The target was a DUF7668 domain-containing protein from Bacillota.

Target sequence: MTEQHREQAIETVKNILHVLHEKRYEDLPSCVDEMEFDDTETIRECIQGTLEMNDFDAFDEYGVPCSFQPQYEYHHEVRFYEYSDASGFAVDYELTSGGELTYLCLQLIFLYRDGGLKRIFHTIDPQ

Starting minibinder: GLTYEERREAYRLFKRYFLRARKNPDAREEILEEFIEELGEYPFPDSAKSKIIEVFVRFVAALQ

The predicted pose of the binder on its target:
Amino acid sequence: MTEQHREQAIETVKNILHVLHEKRYEDLPSCVDEMEFDDTETIRECIQGTLEMNDFDAFDEYGVPCSFQPQYEYHHEVRFYEYSDASGFAVDYELTSGGELTYLCLQLIFLYRDGGLKRIFHTIDPQ
Amino acid sequence: GLTYEERREAYRLFKRYFLRARKNPDAREEILEEFIEELGEYPFPDSAKSKIIEVFVRFVAALQ
Repeated sequence: MTEQHREQAIETVKNILHVLHEKRYEDLPSCVDEMEFDDTETIRECIQGTLEMNDFDAFDEYGVPCSFQPQYEYHHEVRFYEYSDASGFAVDYELTSGGELTYLCLQLIFLYRDGGLKRIFHTIDPQ
Repeated sequence: GLTYEERREAYRLFKRYFLRARKNPDAREEILEEFIEELGEYPFPDSAKSKIIEVFVRFVAALQ
């Protein structure tokens, strides 16, 4: 995984967070090359339902400080996990609302391709 | 409200039943009954359970 790959992955996370913050779920496919599972309407329904039942309004933009980050091992940042077969890497980003951890994690998959990355939206789910 | 861990549990329960309801239009009333029964077994406050049920009912009713 190169520095350029890391930068591209972080940029993808930022773009997704912006789309989620604005509740423009129909624009999620434009942030990635492939949606692995659920369609955007299914994602919207599950996410909006759970946000409402917990009185969250919307996810924060990328990099908003988290009240738990200074107190725990894990930081509110993009985490990278390289696959053992060298086919690519996974990315996790813990989602917040109003600076509070929501228990949901954005998970993306990046596969190495000719001179670049194939960017795959995996899920937004609890860890 | 719910604690962080309780929110995780509530989300997993909500998503599992909601996806079933999405895929099974003819069984939505039965799925709602099962959701309410299982949710009732959780040690959540009654006000939180009522909110979760209200949201679930409204989101299932909006399904096409």

All structures and effects on binding described here came from computer prediction, not from measurement.

## Mutant 1: A10M

A10, in the binder's first helix, only grazed the target's M53. Adding A10M was predicted to weaken binding. The methionine did settle against M53, but binder V55 lost touch with the target's E52. The longer side chain may have gained its own contact by disturbing another.

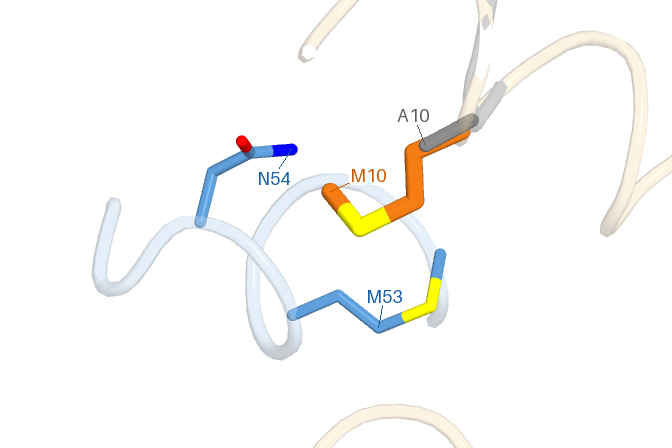
A10M near target M53 and N54, with the old side chain in gray, the new one in orange and target residues in blue. Each close-up shows one of several predicted models, with close polar atoms joined by dashes; the discussion ignores those that don't recur across predictions.

## Mutant 2: R58Y

R58, in the binder's third helix, formed a salt bridge with the target's E52. With R58Y, predicted affinity fell sharply, and the mutant could not be placed reliably on the target. Tyrosine can donate a hydrogen bond but has no positive charge, which suggests that the charge pairing mattered.

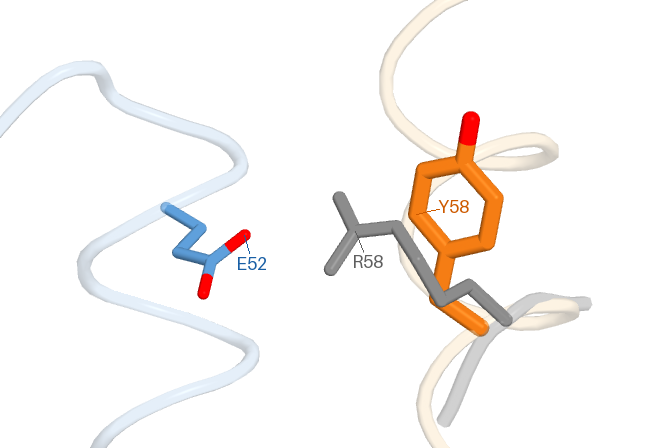
R58Y laid onto the earlier design's pose, beside target E52.

## Mutant 3: V55W

Binder V55, also in the third helix, rested against G49, E52 and M53 of a target helix. Set against the incumbent, still the starting design, V55W was a much weaker binder in the prediction. No dependable binding arrangement emerged. A glycine lets a neighboring helix come very close, and tryptophan was probably too large for the space over G49.

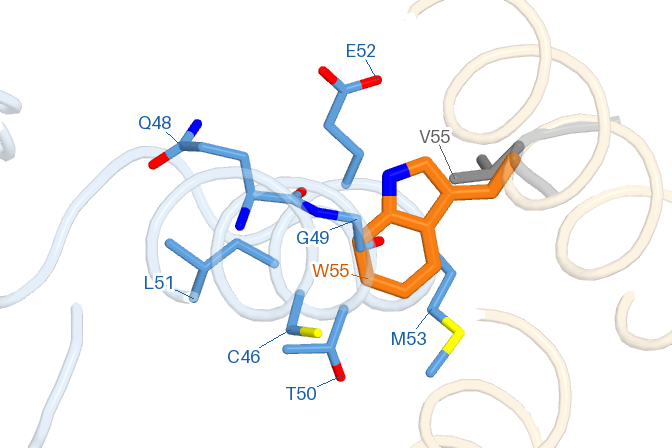
V55W laid onto the earlier design's pose, among target residues including G49, E52 and M53.

## Mutant 4: L2S

L2 sat in the loop at the start of the binder and brushed the target's N54. In the L2S mutant, the modelled interaction was weakened. Serine made no lasting contact, and binder Y11 came away from target Y103. Binder K15 gained a salt bridge to target D38 and binder R22 reached target E41, but these additions evidently did not compensate.

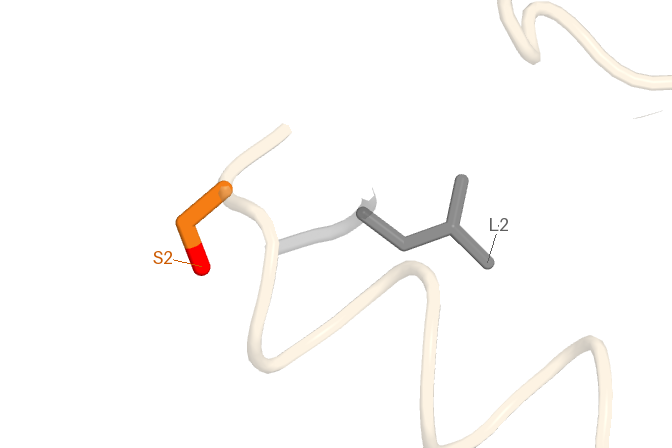
L2S, with the old binder laid onto the new pose and no target residue close enough to be drawn.

## Mutant 5: L2M

L2M kept a hydrophobic side chain where the leucine had skimmed target N54. Carrying it, the binder was expected to attach less firmly. Methionine touched N54 just as lightly, while binder R7 and R8 lost contact with target F56 and Y103, respectively. Leucine may have helped position this end of the binder, since its own contact explains neither result here.

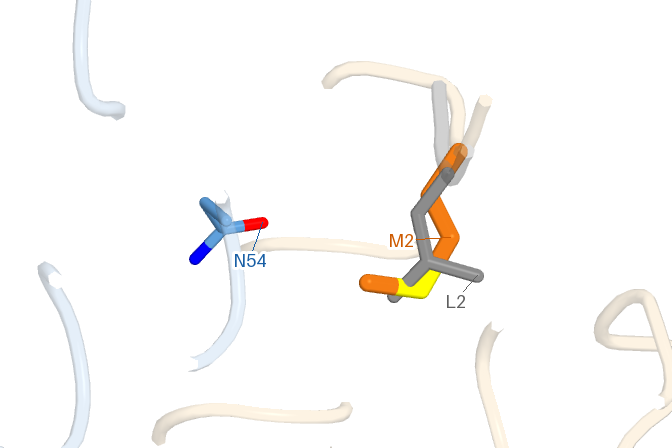
L2M beside target N54.

## Mutant 6: F14N and F18N

In the binder's first helix, F14 lay against the target's G49 and M53, and F18 against its E45. The pair F14N and F18N underperformed the incumbent in predicted binding by a wide margin, leaving the placement uncertain. Small polar amides probably could not replace the broad nonpolar surface of the rings, though the loss cannot be divided between the substitutions.

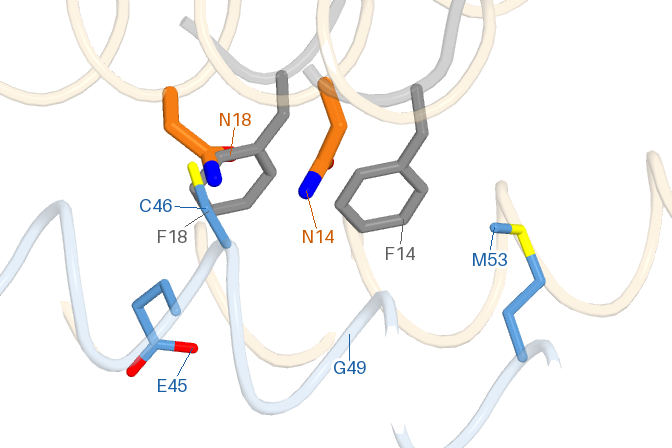
F14N and F18N near target E45, C46, G49 and M53.

## Mutant 7: F14R

F14R changed only the ring that covered target G49 and M53. Adding it was predicted to make binding far weaker, and no convincing complex formed. Although the target has many acidic residues, this patch is uncharged. Arginine would probably have had to bury its charge there without a partner.

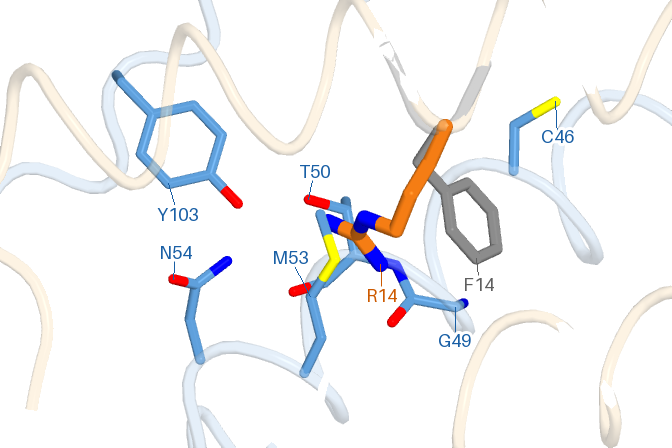
F14R laid onto the earlier design's pose, near target C46, G49, T50 and M53.

## Mutant 8: Y4G

Y4, near the start of the binder's first helix, leaned on L101 and Y103 in a target loop. With Y4G, predicted affinity rose greatly, and this mutant became the incumbent.

Glycine kept only a faint contact with Y103, but binder Y11 rearranged. It gave up its hydrogen bond to target D125, met M53, and hydrogen-bonded to N54 and the backbone of T102. The bulky Y4 may have kept the helix from seating well, a reminder that a residue can touch the target without helping.

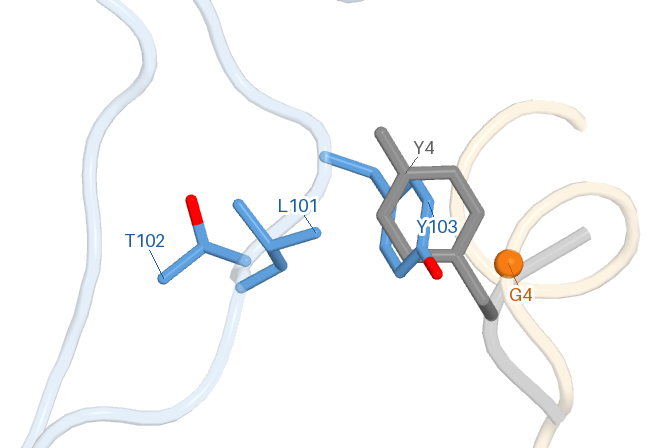
Y4G beside target L101, T102 and Y103.

## Mutant 9: Y11R and F18D

Binder Y11 now lay among the target's T50, M53, L104 and P126, with hydrogen bonds to N54 and the T102 backbone, while binder F18 touched target E45. The mutant with Y11R and F18D was computed to be a far weaker binder than the incumbent, and had no reliable position on the target. Either substitution could have been responsible: arginine brought charge into largely nonpolar surroundings, and aspartate put a negative charge near E45.

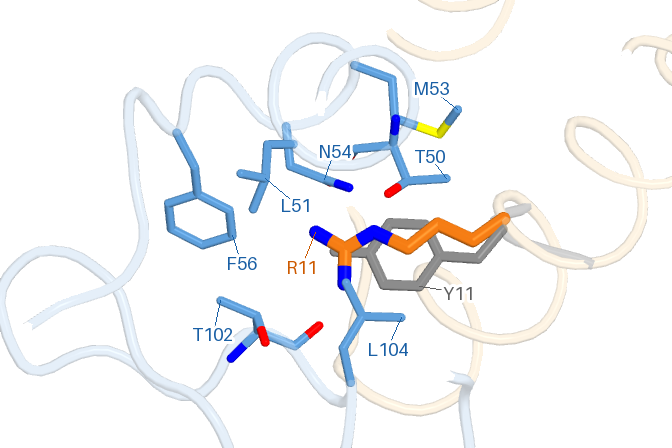
Y11R laid onto the earlier design's pose, near target T50, M53, N54, T102 and L104.

## Mutant 10: K51H and V55A

In the binder's third helix, K51 ran along target M53 and formed a salt bridge with D55, while V55 contacted target G49 and E52. With K51H and V55A, the predicted interaction was greatly weakened, and how the proteins met became unclear. Histidine is shorter than lysine and mostly neutral, and alanine fills less space than valine. Lost charge pairing and looser packing may both have contributed.

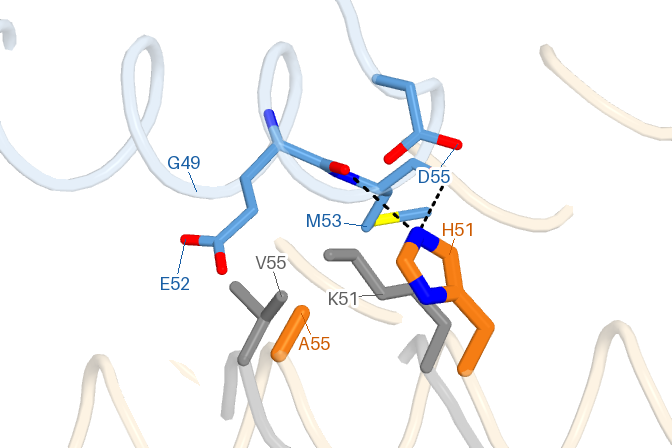
K51H and V55A near target G49, E52, M53 and D55.

## Mutant 11: R8K

R8, in the binder's first helix, lay against the target's Y103 and P126. Carrying R8K, the binder was expected to attach more firmly, and it took over as the incumbent. Lysine kept those contacts and also reached Q127, the target's last residue, hydrogen-bonding to its backbone. Its slimmer tip may have fitted the end of the chain better while preserving the positive charge.

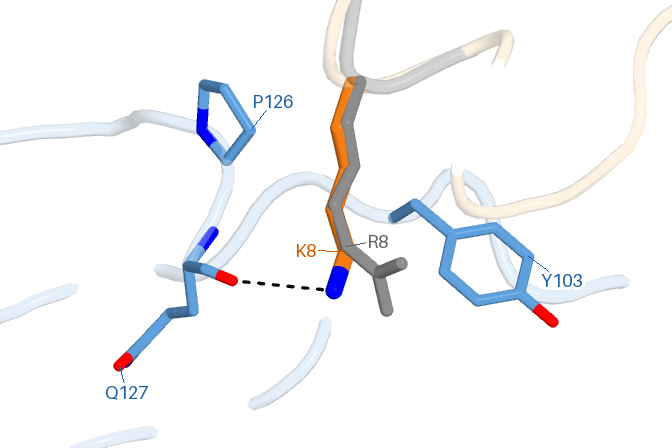
R8K beside target Y103, P126 and Q127.

## Mutant 12: R58M

R58M put a long, uncharged side chain in place of the binder arginine paired with target E52. It fell far short of the incumbent in predicted binding. The binder adopted a different pose, with the methionine against target E45. Together with R58Y, this suggested that the salt bridge helped hold the third helix in register.

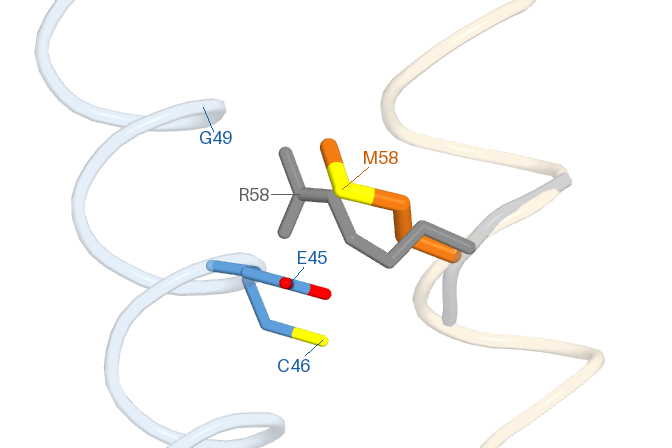
R58M near target E45, C46 and G49, with the old binder laid onto the new pose.

## Mutant 13: K51R

K51R kept the charge of the binder lysine that touched target M53 and paired with D55. Adding it was predicted to loosen binding. Arginine retained both interactions and added a hydrogen bond to the target's E52 backbone. Elsewhere, binder V55 regained target M53, while binder K8 no longer lay against Q127. These contacts do not clearly explain the decline.

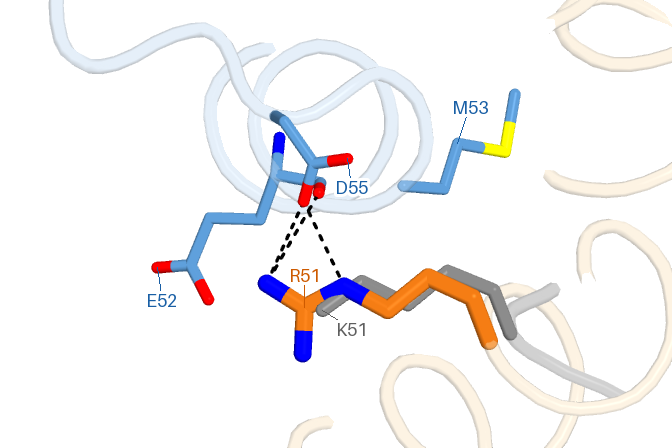
K51R beside target E52, M53 and D55.

## Mutant 14: R12K and L19V

In the binder's first helix, R12 touched the target's P126 and L19 its C46. With R12K and L19V, computed affinity dropped steeply. Lysine still met P126, but valine only just reached T42 and C46. Binder Y11 also left target M53, N54 and T102 for hydrogen bonds with D125 and the I124 backbone. Valine's shorter reach and poorer fit in helices offer a possible explanation, but neither substitution was tried alone.

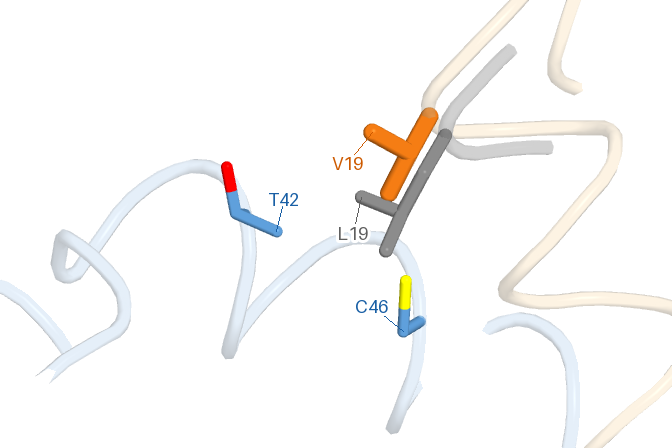
L19V near target T42 and C46.

## Mutant 15: K15R

K15, midway along the binder's first helix, contacted target C46 and formed a salt bridge with D125. Against the incumbent, K15R was a weaker binder in the prediction. Arginine kept the salt bridge and hydrogen-bonded to the target's I124 backbone, but lost C46. The contact along lysine's hydrocarbon stem may have been worth more than the new polar one.

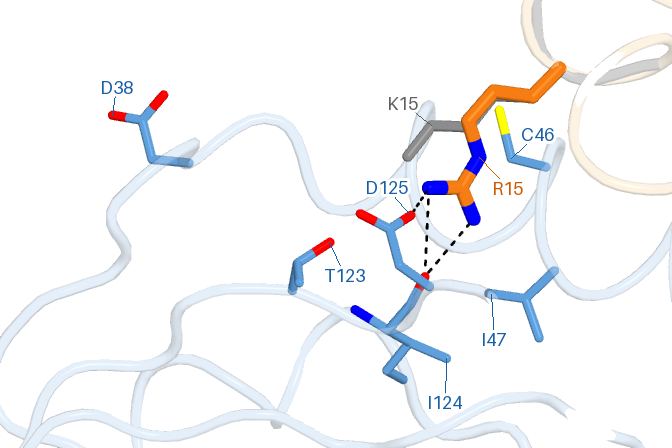
K15R near target D38, C46, I124 and D125.

## Mutant 16: F18W and F59H

Binder F18 touched target E45, and F59, in the binder's third helix, lay across target E45, Q48, G49 and E52. With F18W and F59H, the modelled interaction was strengthened, making this mutant the incumbent.

Tryptophan spread over target E41, T42 and E45. Histidine stayed against E45, Q48 and G49 and formed hydrogen bonds to E45 and E52. Binder Y11 moved from target T50 and M53 toward C46, I124 and D125, and binder K8 slipped off Q127. Both the broader ring at 18 and the polar ring between glutamates at 59 plausibly helped, but their shares are unknown.

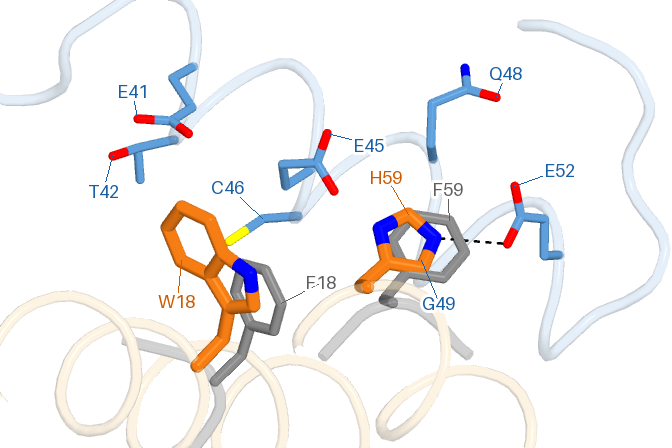
F18W and F59H along target E41, T42, E45, Q48, G49 and E52.

## Mutant 17: F14N

Binder F14 by now covered the target's C46, G49 and M53. Carrying F14N as its only new substitution, the binder was expected to attach much less firmly. Asparagine reached only M53, and binder H59 lost its packing against target E45 and G49, although binder R7 gained a hydrogen bond to N54. The phenylalanine apparently both covered the nonpolar patch and supported the neighboring helix's fit.

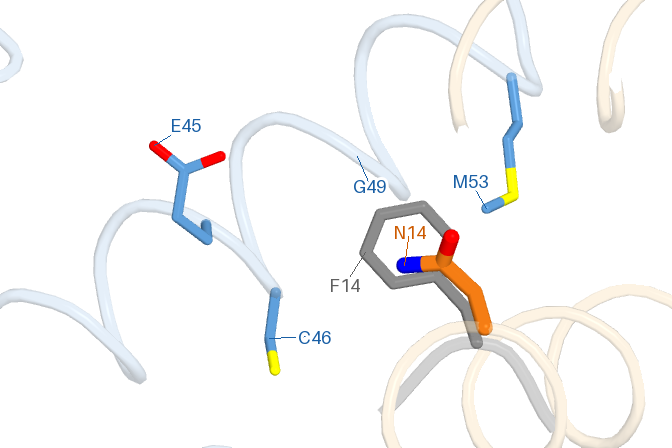
F14N near target E45, C46, G49 and M53.

## Mutant 18: G4N and R22S

Binder G4 scarcely reached target Y103, while R22, far along the same helix, formed salt bridges with target D39 and E41 and a hydrogen bond with T42. The pair G4N and R22S underperformed the incumbent in predicted binding.

Asparagine lay against Y103 and hydrogen-bonded to it, but serine had no stable partner. Binder R7 traded a hydrogen bond to the target's L101 backbone for one to N54, and binder Y11 gained T50 but lost its bond to D125. Losing R22's charge pairing is a plausible cause, though restoring a side chain at position 4 may also have hurt.

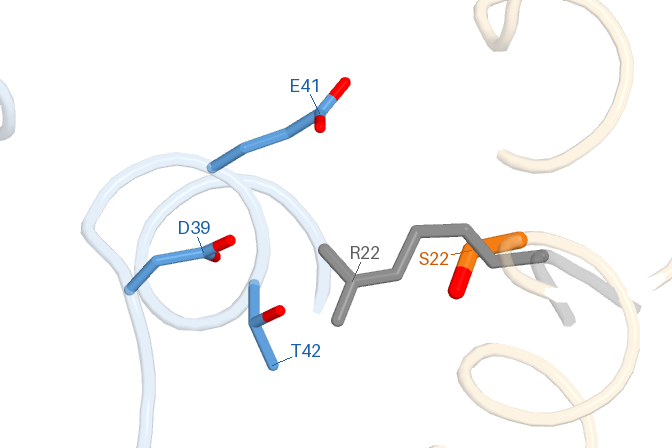
R22S near target D39, E41 and T42.

## Mutant 19: F14H and I52R

Binder F14 spanned target C46, G49 and M53, and binder I52 met M53 from the third helix. Adding F14H and I52R was predicted to make binding much weaker. Both new residues touched M53, with histidine hydrogen-bonding to target E45 and arginine to N54. However, binder positions 14, 55 and 59 all lost contact with G49, and binder R7 left target F56. The new hydrogen bonds probably could not repay the loss of close packing, whichever substitution caused it.

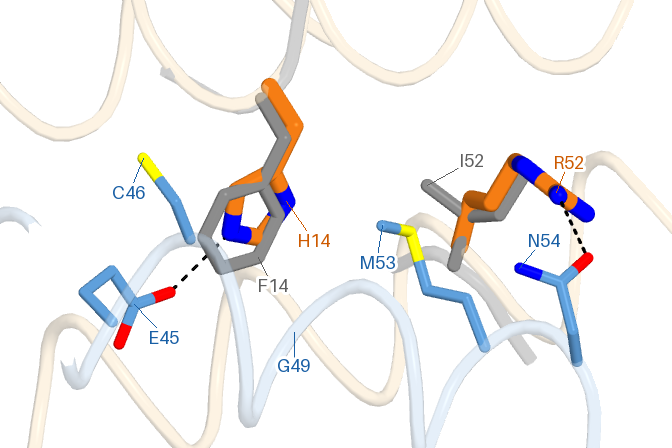
F14H and I52R near target E45, C46, G49, M53 and N54.

## What the predictions favor

The best design was mutant 16, which carried Y4G, R8K, F18W and F59H. Its interface was modelled with confidence, and its predicted binding was far better than the starting design's.

Final sequence: GLTGEERKEAYRLFKRYWLRARKNPDAREEILEEFIEELGEYPFPDSAKSKIIEVFVRHVAALQ

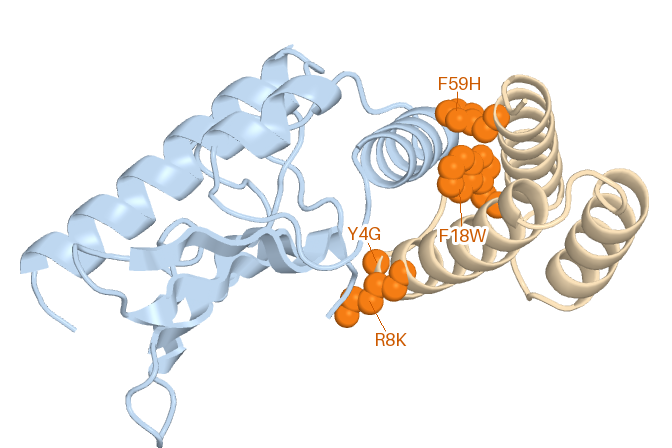
The final complex, with the target in pale blue, the binder in pale orange and the side chains that differ from the start as orange spheres.

The predictions favored a close, nonpolar core over the target's C46, G49 and M53. That meant phenylalanine at binder position 14 and a compact valine at 55, with I52 alongside. Every mutant with a polar or charged residue at 14 fared much worse, as did tryptophan at 55. Nearby, Y11 supplied a ring against target L104 and P126 and hydrogen bonds to I124 and D125, though it was never changed alone.

Around this core, the predictions favored positive side chains facing the target's acids: binder R7 at E100, K15 at D38 and D125, R22 at D39 and E41, K51 at D55, and R58 at E52. The evidence for charge was clearest at 58, while R7 went untested. Shape counted too, since lysine beat arginine at 8, 15 and 51. Along the target's helix from E41 to E52, the favored pairing was a broad tryptophan at binder position 18 and a hydrogen-bonding histidine at 59.

Near the binder's start, the predictions preferred leucine at 2, glycine at 4 and alanine at 10. They argued against crowding the target's Y103 loop, removing the charge opposite its E52, or giving up the packing over its G49 for extra hydrogen bonds.